# Reading a nanobody interface with an XRE-family regulator

A glycine in a loop of the target has no side chain to shield its backbone, so a binder can come close and hydrogen-bond to it. Around it lie hydrophobic residues and helices bearing both kinds of charge. The target is a bacterial XRE-family transcriptional regulator, and the binder is a nanobody.

Target sequence: MPTIYLKRTSPLMAQLGANIARELKKLGITQGELSERSGVAASHISYMVRGHGNPTLATLESLADVFGLSVVELLAADSTSRDKS

Starting nanobody: QWQLVESGGGLVQAGGSLRLSCTASGRTLSDYNVGWYRQTAGNEREWVAYITKRGLTQYADSVKGRFTISRDNAKNTVYLQMNSLKPEDTAVYYCAAARSRRSIESGGEGVDSWGQGTPVTVSS

Here is the predicted structure of the unmutated complex.
């Protein structure tokens, strides 16, 4: 089940996973809907949501297009999580 | 330079329907996220709806269930179908295009292009 790519820890991959999960919730779509619209396998999306993997730039572009974001924005720190209290 | 042109506005009775169009020239609108805003005199623009490049849609709570945003990339056009119109929907309606959905969500800051607006009046 695990592959050699699964052992890589990366702050960037953790941020990507959090961003995908947040955007799915915000837009009200499932991982399955994201898979259908992006062409990225649902298992790969699930893996990235958990903060794992090493996606290609093409994979990131496909996901970003569904969300209406640039790849840079998809990878960026969550601006909506900024505490405004 | 490129332009967005709104059309389809006018006077309509409460409960009626209108379809607004936003057509681009000079650029391919399919590369852009598109939003609709509206503005009444003396107020800030209010976001109404957007559609992403890939066709995902979001609506303001005030119009959800009554308005439908759609795109026809072959005609380089985005539509806003407005049903069950209320006097409160009276405003000038603007379309906006942006490469980033976040520009549309932030009240239009950083939008790449705006239309000039099409007035809608809903009489009671």
């Amino acid at each position: 089940m695990p592959t050699i790519y699964l052992k890589r820890t990366s702050p960037l991959m953790a941020q990507l996973g959090a961003n995908i999960a947040r955007e799915l919730k915000k837009l009200g779509i499932t991982q399955g809907e994201l898979s259908e619209r992006s062409g990225v396998a649902a298992s790969h999306i699930s893996y990235m949501v958990r903060g794992h993997g090493n996606p290609t730039l093409a994979t990131l572009e496909s996901l970003a297009d569904v969300f209406g974001l640039s790849v840079v924005e998809l990878l960026a720190a969550d601006s909506t999580s900024r505490d405004k209290s | 330079q490129w332009q967005l042109v709104e059309s389809g506005g006018g006077l309509v009775q409460a409960g009626g329907s209108l379809r607004l169009s936003c057509t681009a020239s000079g650029r391919t609108l399919s590369d852009y996220n598109v939003g609709w805003y509206r503005q009444t005199a003396g107020n800030e623009r209010e976001w109404v709806a957007y559609i992403t490049k890939r066709g995902l849609t979001q609506y303001a709570d005030s119009v959800k269930g009554r308005f439908t945003i759609s795109r026809d990339n072959a005609k380089n056009t985005v539509y806003l179908q407005m049903n069950s119109l209320k006097p409160e929907d009276t405003a000038v309606y603007y379309c906006a295009a942006a490469r980033s959905r976040r520009s549309i969500e932030s009240g239009g800051e950083g939008v790449d292009s705006w239309g000039q607006g099409t007035p809608v009046t809903v009489s009671s």

All structures and binding changes here are computed, with nothing measured in the lab. Numbering runs sequentially along each chain rather than by an antibody scheme, and the target's glycine is Gly68. Each candidate mutates the nanobody and is compared with the parent sequence, the best design so far.

## 1. Position 101

Q: What happens when we mutate arginine 101 to leucine, in CDR3?

A: This is expected to reduce affinity sharply. Arg101 forms a salt bridge with the target's Glu23 and hydrogen-bonds to its backbone at Phe67 and Gly68. Leucine's side chain offers neither charge nor hydrogen bonds, which may explain why no reliable complex is predicted.

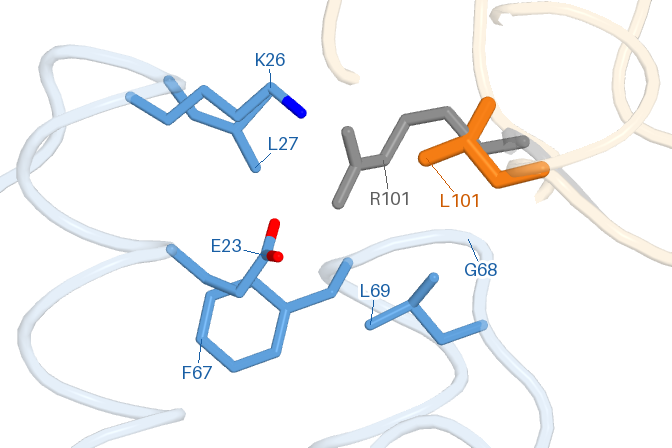
Arginine 101 to leucine on the parent's pose, with the old side chain gray, the new one orange, and target residues including Glu23 and Gly68 blue. Throughout, dashed lines are the polar contacts of just the one model drawn; a bond that most other predictions lack is treated as absent in the text.

## 2. Position 102

Q: And next door, arginine 102 to glycine?

A: The mutation is computed to be strongly unfavorable. Although near the target's like-charged Arg22, Arg102 pairs with its Glu23 and rests against its Leu69 and Glu73. Glycine removes the side chain and probably loosens the loop, and the binding arrangement becomes uncertain.

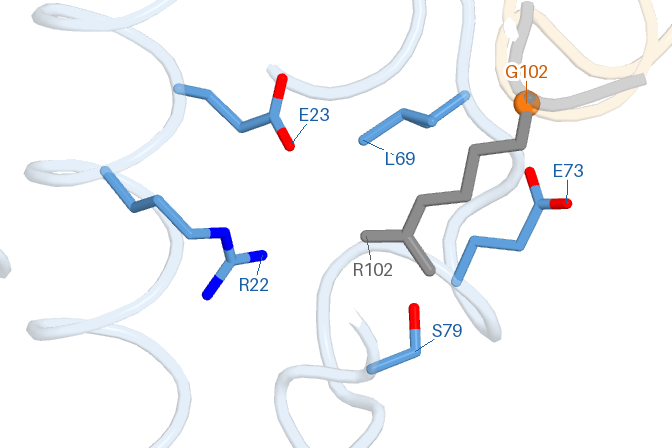
Arginine 102 to glycine on the parent's pose, near target Arg22, Glu23, Leu69 and Glu73.

## 3. Position 105

Q: Still in CDR3, how does glutamate 105 to tryptophan fare?

A: This candidate is expected to be a much weaker binder, and cannot be placed reliably. Glu105 makes a salt bridge with the target's Lys26, a role that a bulky, neutral ring seems unable to fill.

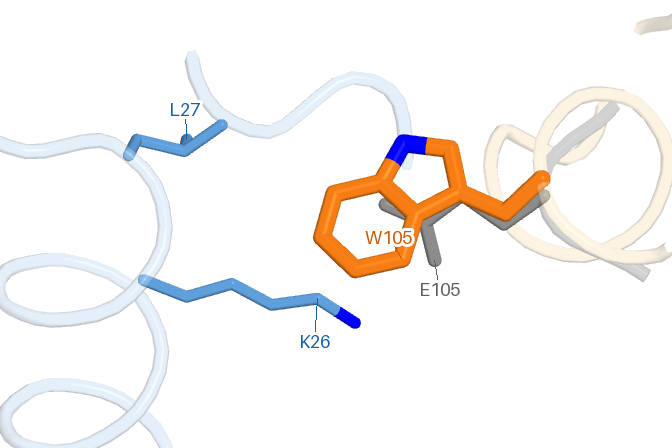
Glutamate 105 to tryptophan on the parent's pose, near target Lys26 and Leu27.

## 4. Position 101

Q: What about arginine 101 to glutamate?

A: The charge reversal is expected to reduce affinity greatly. No dependable structure emerges, but in the parent's arrangement an acid would face the target's Glu23, probably turning attraction into repulsion.

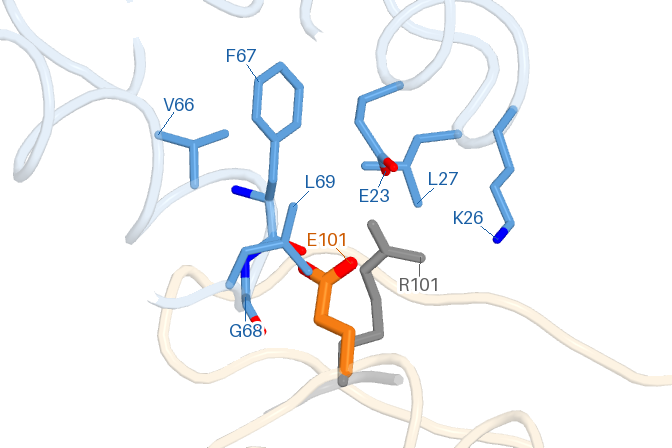
Arginine 101 to glutamate on the parent's pose, near target Glu23 and Lys26.

## 5. Position 56

Q: In CDR2, what follows from leucine 56 to arginine?

A: It is computed to be highly unfavorable, with no settled binding mode. Leu56 nestles against the target's Leu27, Ile29 and Arg37. Arginine would plausibly push charge into a hydrophobic patch beside another positive residue.

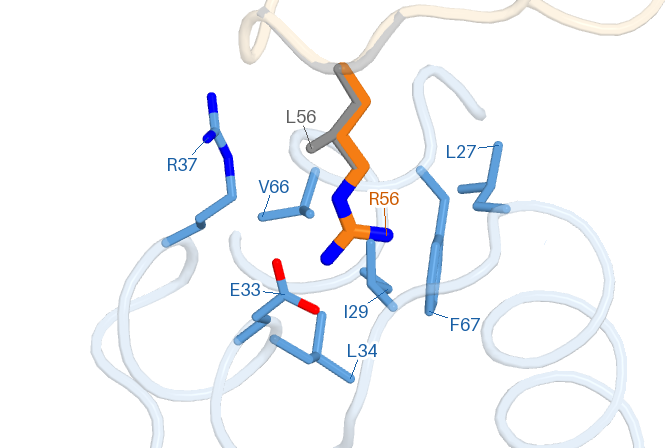
Leucine 56 to arginine on the parent's pose, near target Leu27, Ile29 and Arg37.

## 6. Position 101

Q: How does arginine 101 to tyrosine compare?

A: A far weaker binder is expected, and its placement is uncertain. Tyrosine can donate a hydrogen bond but cannot replace the salt bridge to the target's Glu23, suggesting that size and polarity are insufficient here.

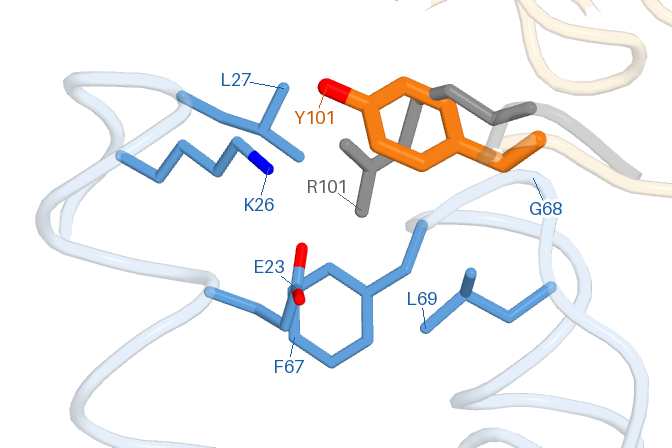
Arginine 101 to tyrosine on the parent's pose, near target Glu23 and Phe67.

## 7. Position 54

Q: What does arginine 54 to lysine do in CDR2?

A: It is expected to enhance affinity greatly, and is carried forward. Lys54 keeps the backbone hydrogen bond to the target's Arg37 and the packing against its Asp65 and Val66, while losing a bond to Arg37's backbone.

Nearby, binder Thr52 and Gly55 gain hydrogen bonds to target Val66 and Arg37 respectively, and binder Lys53 settles against its salt-bridge partner, Asp65. The slimmer side chain may let the whole loop sit better.

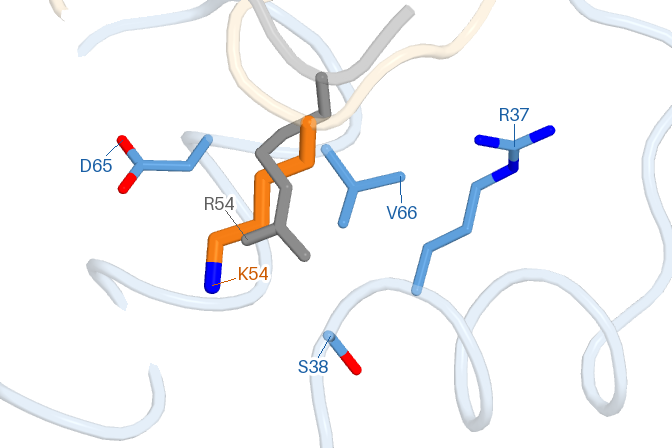
Arginine 54 to lysine, near target Arg37, Asp65 and Val66.

## 8. Position 101

Q: In this new parent sequence, what of arginine 101 to methionine?

A: The result is computed to be very unfavorable, without a trustworthy complex. Methionine is long and flexible but neutral, again pointing to arginine's bonds with the target's Glu23 and Phe67.

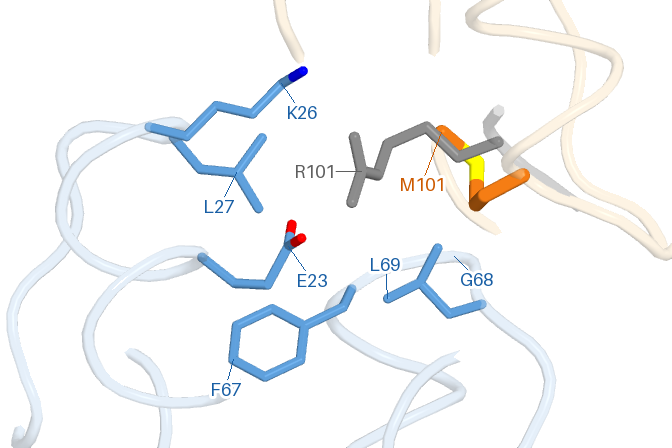
Arginine 101 to methionine on the parent's pose, near target Glu23 and Phe67.

## 9. Positions 33 and 56

Q: What if we combine asparagine 33 to glutamate, in CDR1, with leucine 56 to isoleucine?

A: The pair is expected to reduce affinity. Glu33 still touches the target's Gly68 but loses asparagine's hydrogen bond to it. Ile56 keeps target Leu27 and trades Ile29 for Arg37 and Val66. Elsewhere in the binder, Tyr50 gains packing, while Lys53 and Gly55 lose their recent gains. Neither mutation can be blamed alone.

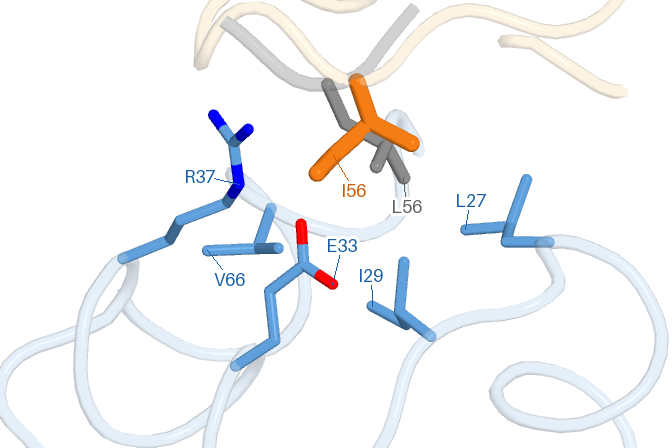
Leucine 56 to isoleucine, near target Leu27, Ile29, Arg37 and Val66.

## 10. Position 52

Q: Where does threonine 52 to leucine, in CDR2, take us?

A: This candidate is expected to be a stronger binder and becomes the parent sequence. Leu52 gives up the hydrogen bond to the target's Val66 backbone but extends its packing from Gly68 to Leu27 and Phe67. Burying hydrophobic surface apparently outweighs that loss and the loss of binder Gly55's hydrogen bond.

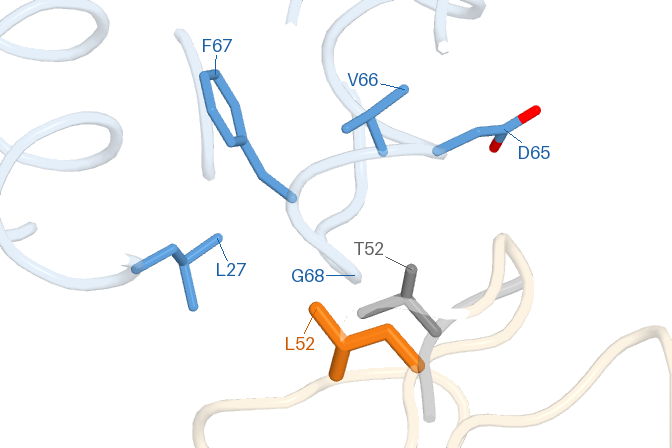
Threonine 52 to leucine, near target Leu27, Val66, Phe67 and Gly68.

## 11. Positions 54 and 101

Q: What comes of lysine 54 to asparagine with arginine 101 to tyrosine?

A: Together they are computed to be strongly unfavorable, leaving no reliable structure. Removing arginine's salt bridge to the target's Glu23 could suffice, as candidate 6 suggests, so asparagine's effect is unknown.

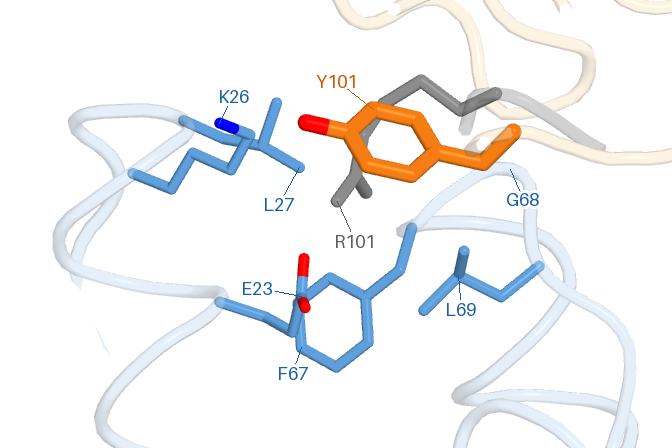
Arginine 101 to tyrosine on the parent's pose, near target Glu23 and Gly68.

## 12. Positions 56 and 109

Q: Suppose leucine 56 to isoleucine comes with glutamate 109 to lysine, in CDR3?

A: This combination is expected to enhance affinity, and both mutations are kept. Ile56 touches the target's Leu27, Ile29 and Arg37, just as leucine does, and neither residue at 109 makes a lasting target contact. The contacts do not explain the gain or show which mutation supplies it.

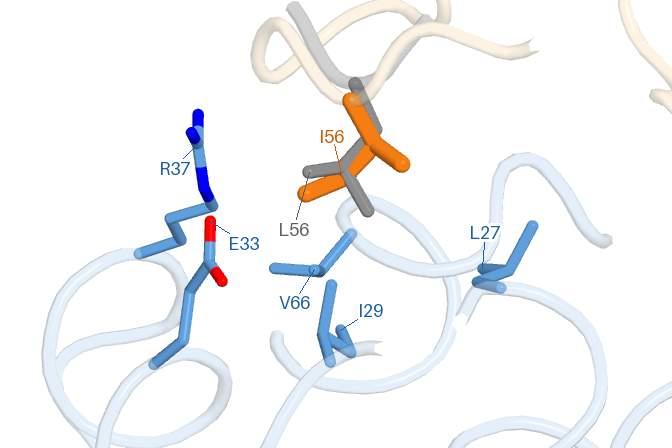
Leucine 56 to isoleucine, near target Leu27, Ile29 and Arg37.

## 13. Position 100

Q: How does CDR3 respond to serine 100 to arginine?

A: A much weaker binder is expected. Serine's hydrogen bond to the target's Glu73 gives way to packing against its Ser70. Binder Arg102 gains a salt bridge with Glu73 but leaves target Leu69, while binder Asn33 loses its hydrogen bond and Leu52 some packing. The larger side chain seems to unsettle its surroundings.

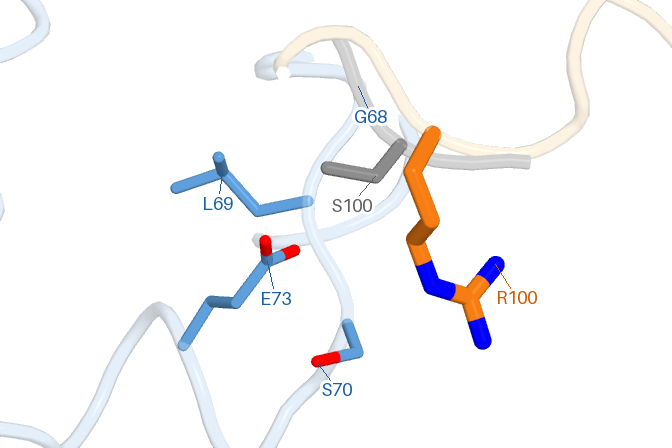
Serine 100 to arginine, near target Ser70 and Glu73.

## 14. Position 54

Q: What would you predict for lysine 54 to phenylalanine?

A: It is expected to reduce affinity substantially. The backbone bond to the target's Arg37 and contact with its Asp65 survive, but packing against its Val66 disappears. Losing a positive charge beside Asp65 may add to the cost.

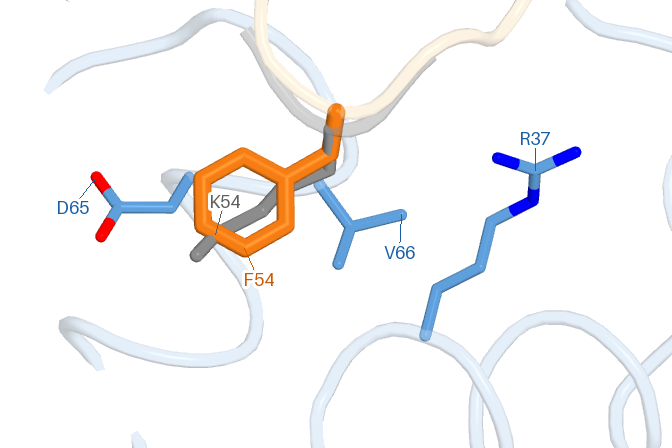
Lysine 54 to phenylalanine, near target Arg37, Asp65 and Val66.

## 15. Positions 54 and 56

Q: And lysine 54 to arginine with isoleucine 56 to leucine?

A: Restoring these starting residues is computed to be unfavorable. Yet Arg54 adds a salt bridge to the target's Asp65 and hydrogen bonds to its backbone at Arg37 and Ser38, while Leu56 also reaches its Val66. These extra contacts do not account for the outcome, though its direction agrees with candidate 7.

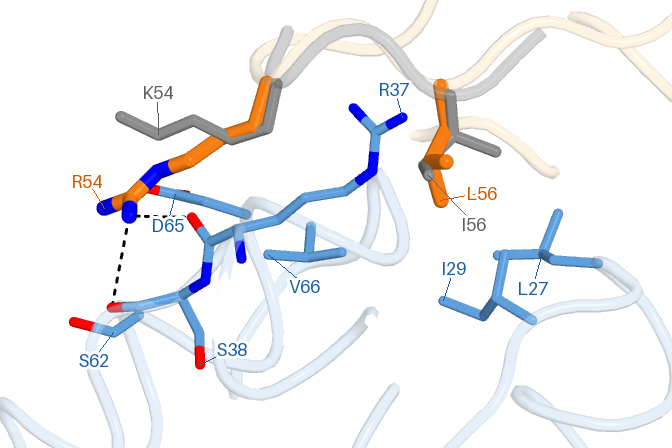
Lysine 54 to arginine and isoleucine 56 to leucine, near target Arg37, Ser38, Asp65 and Val66.

## 16. Positions 56 and 101

Q: What about isoleucine 56 to aspartate with arginine 101 to tyrosine?

A: This is expected to be a far weaker binder, with no convincing placement. Aspartate would put charge against the target's Leu27 and Ile29, and tyrosine forfeits the salt bridge to its Glu23. Their shares cannot be separated.

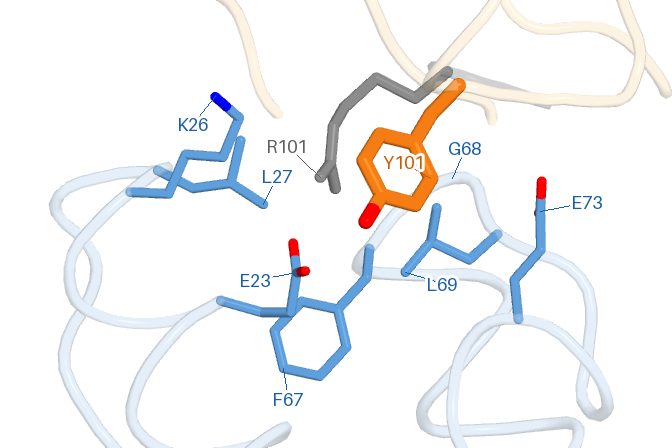
Arginine 101 to tyrosine on the parent's pose, near target Glu23, Leu27 and Gly68.

## 17. Position 58

Q: What is the effect of glutamine 58 to methionine, in CDR2?

A: Predicted affinity is about unchanged, and the parent sequence stays. Methionine loses the hydrogen bond to the target's Leu27 backbone but still lies against that residue, suggesting that packing is enough here.

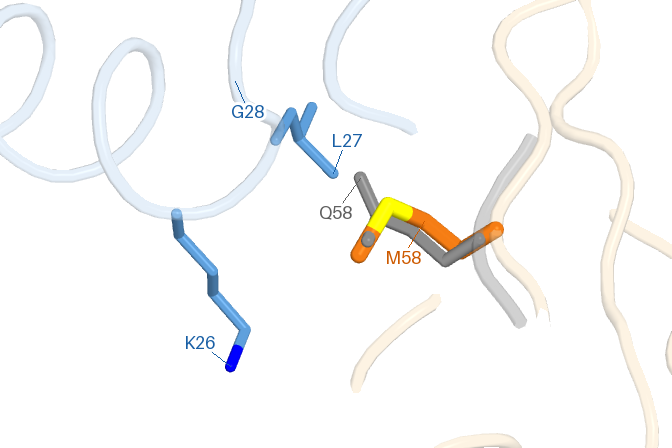
Glutamine 58 to methionine, near target Lys26, Leu27 and Gly28.

## What this target wants

Candidate 12 is the best overall, with a confidently modelled interface, and is expected to be a much stronger binder than the start. It carries threonine 52 to leucine, arginine 54 to lysine, leucine 56 to isoleucine and glutamate 109 to lysine.

Final nanobody: QWQLVESGGGLVQAGGSLRLSCTASGRTLSDYNVGWYRQTAGNEREWVAYILKKGITQYADSVKGRFTISRDNAKNTVYLQMNSLKPEDTAVYYCAAARSRRSIESGGKGVDSWGQGTPVTVSS

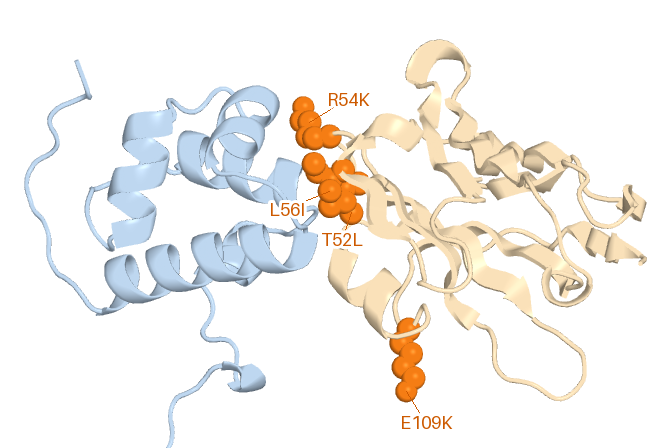
The final complex, with the target pale blue, the binder pale orange and side chains that differ from the start as orange spheres.

In CDR3, the predictions favor matched charges: Arg101 and Arg102 facing the target's Glu23, and Glu105 facing its Lys26. They also favor small, polar Ser100 beside the target's Glu73 and, less certainly, Asn33 bonding to its Gly68.

In CDR2, they favor hydrophobic side chains at 52 and 56 around the target's Leu27, and lysine over arginine or phenylalanine at 54, beside its Asp65. Position 58 accepts glutamine or methionine. The changes they disfavor are removing CDR3's salt bridges, placing charge at 56 and crowding position 100.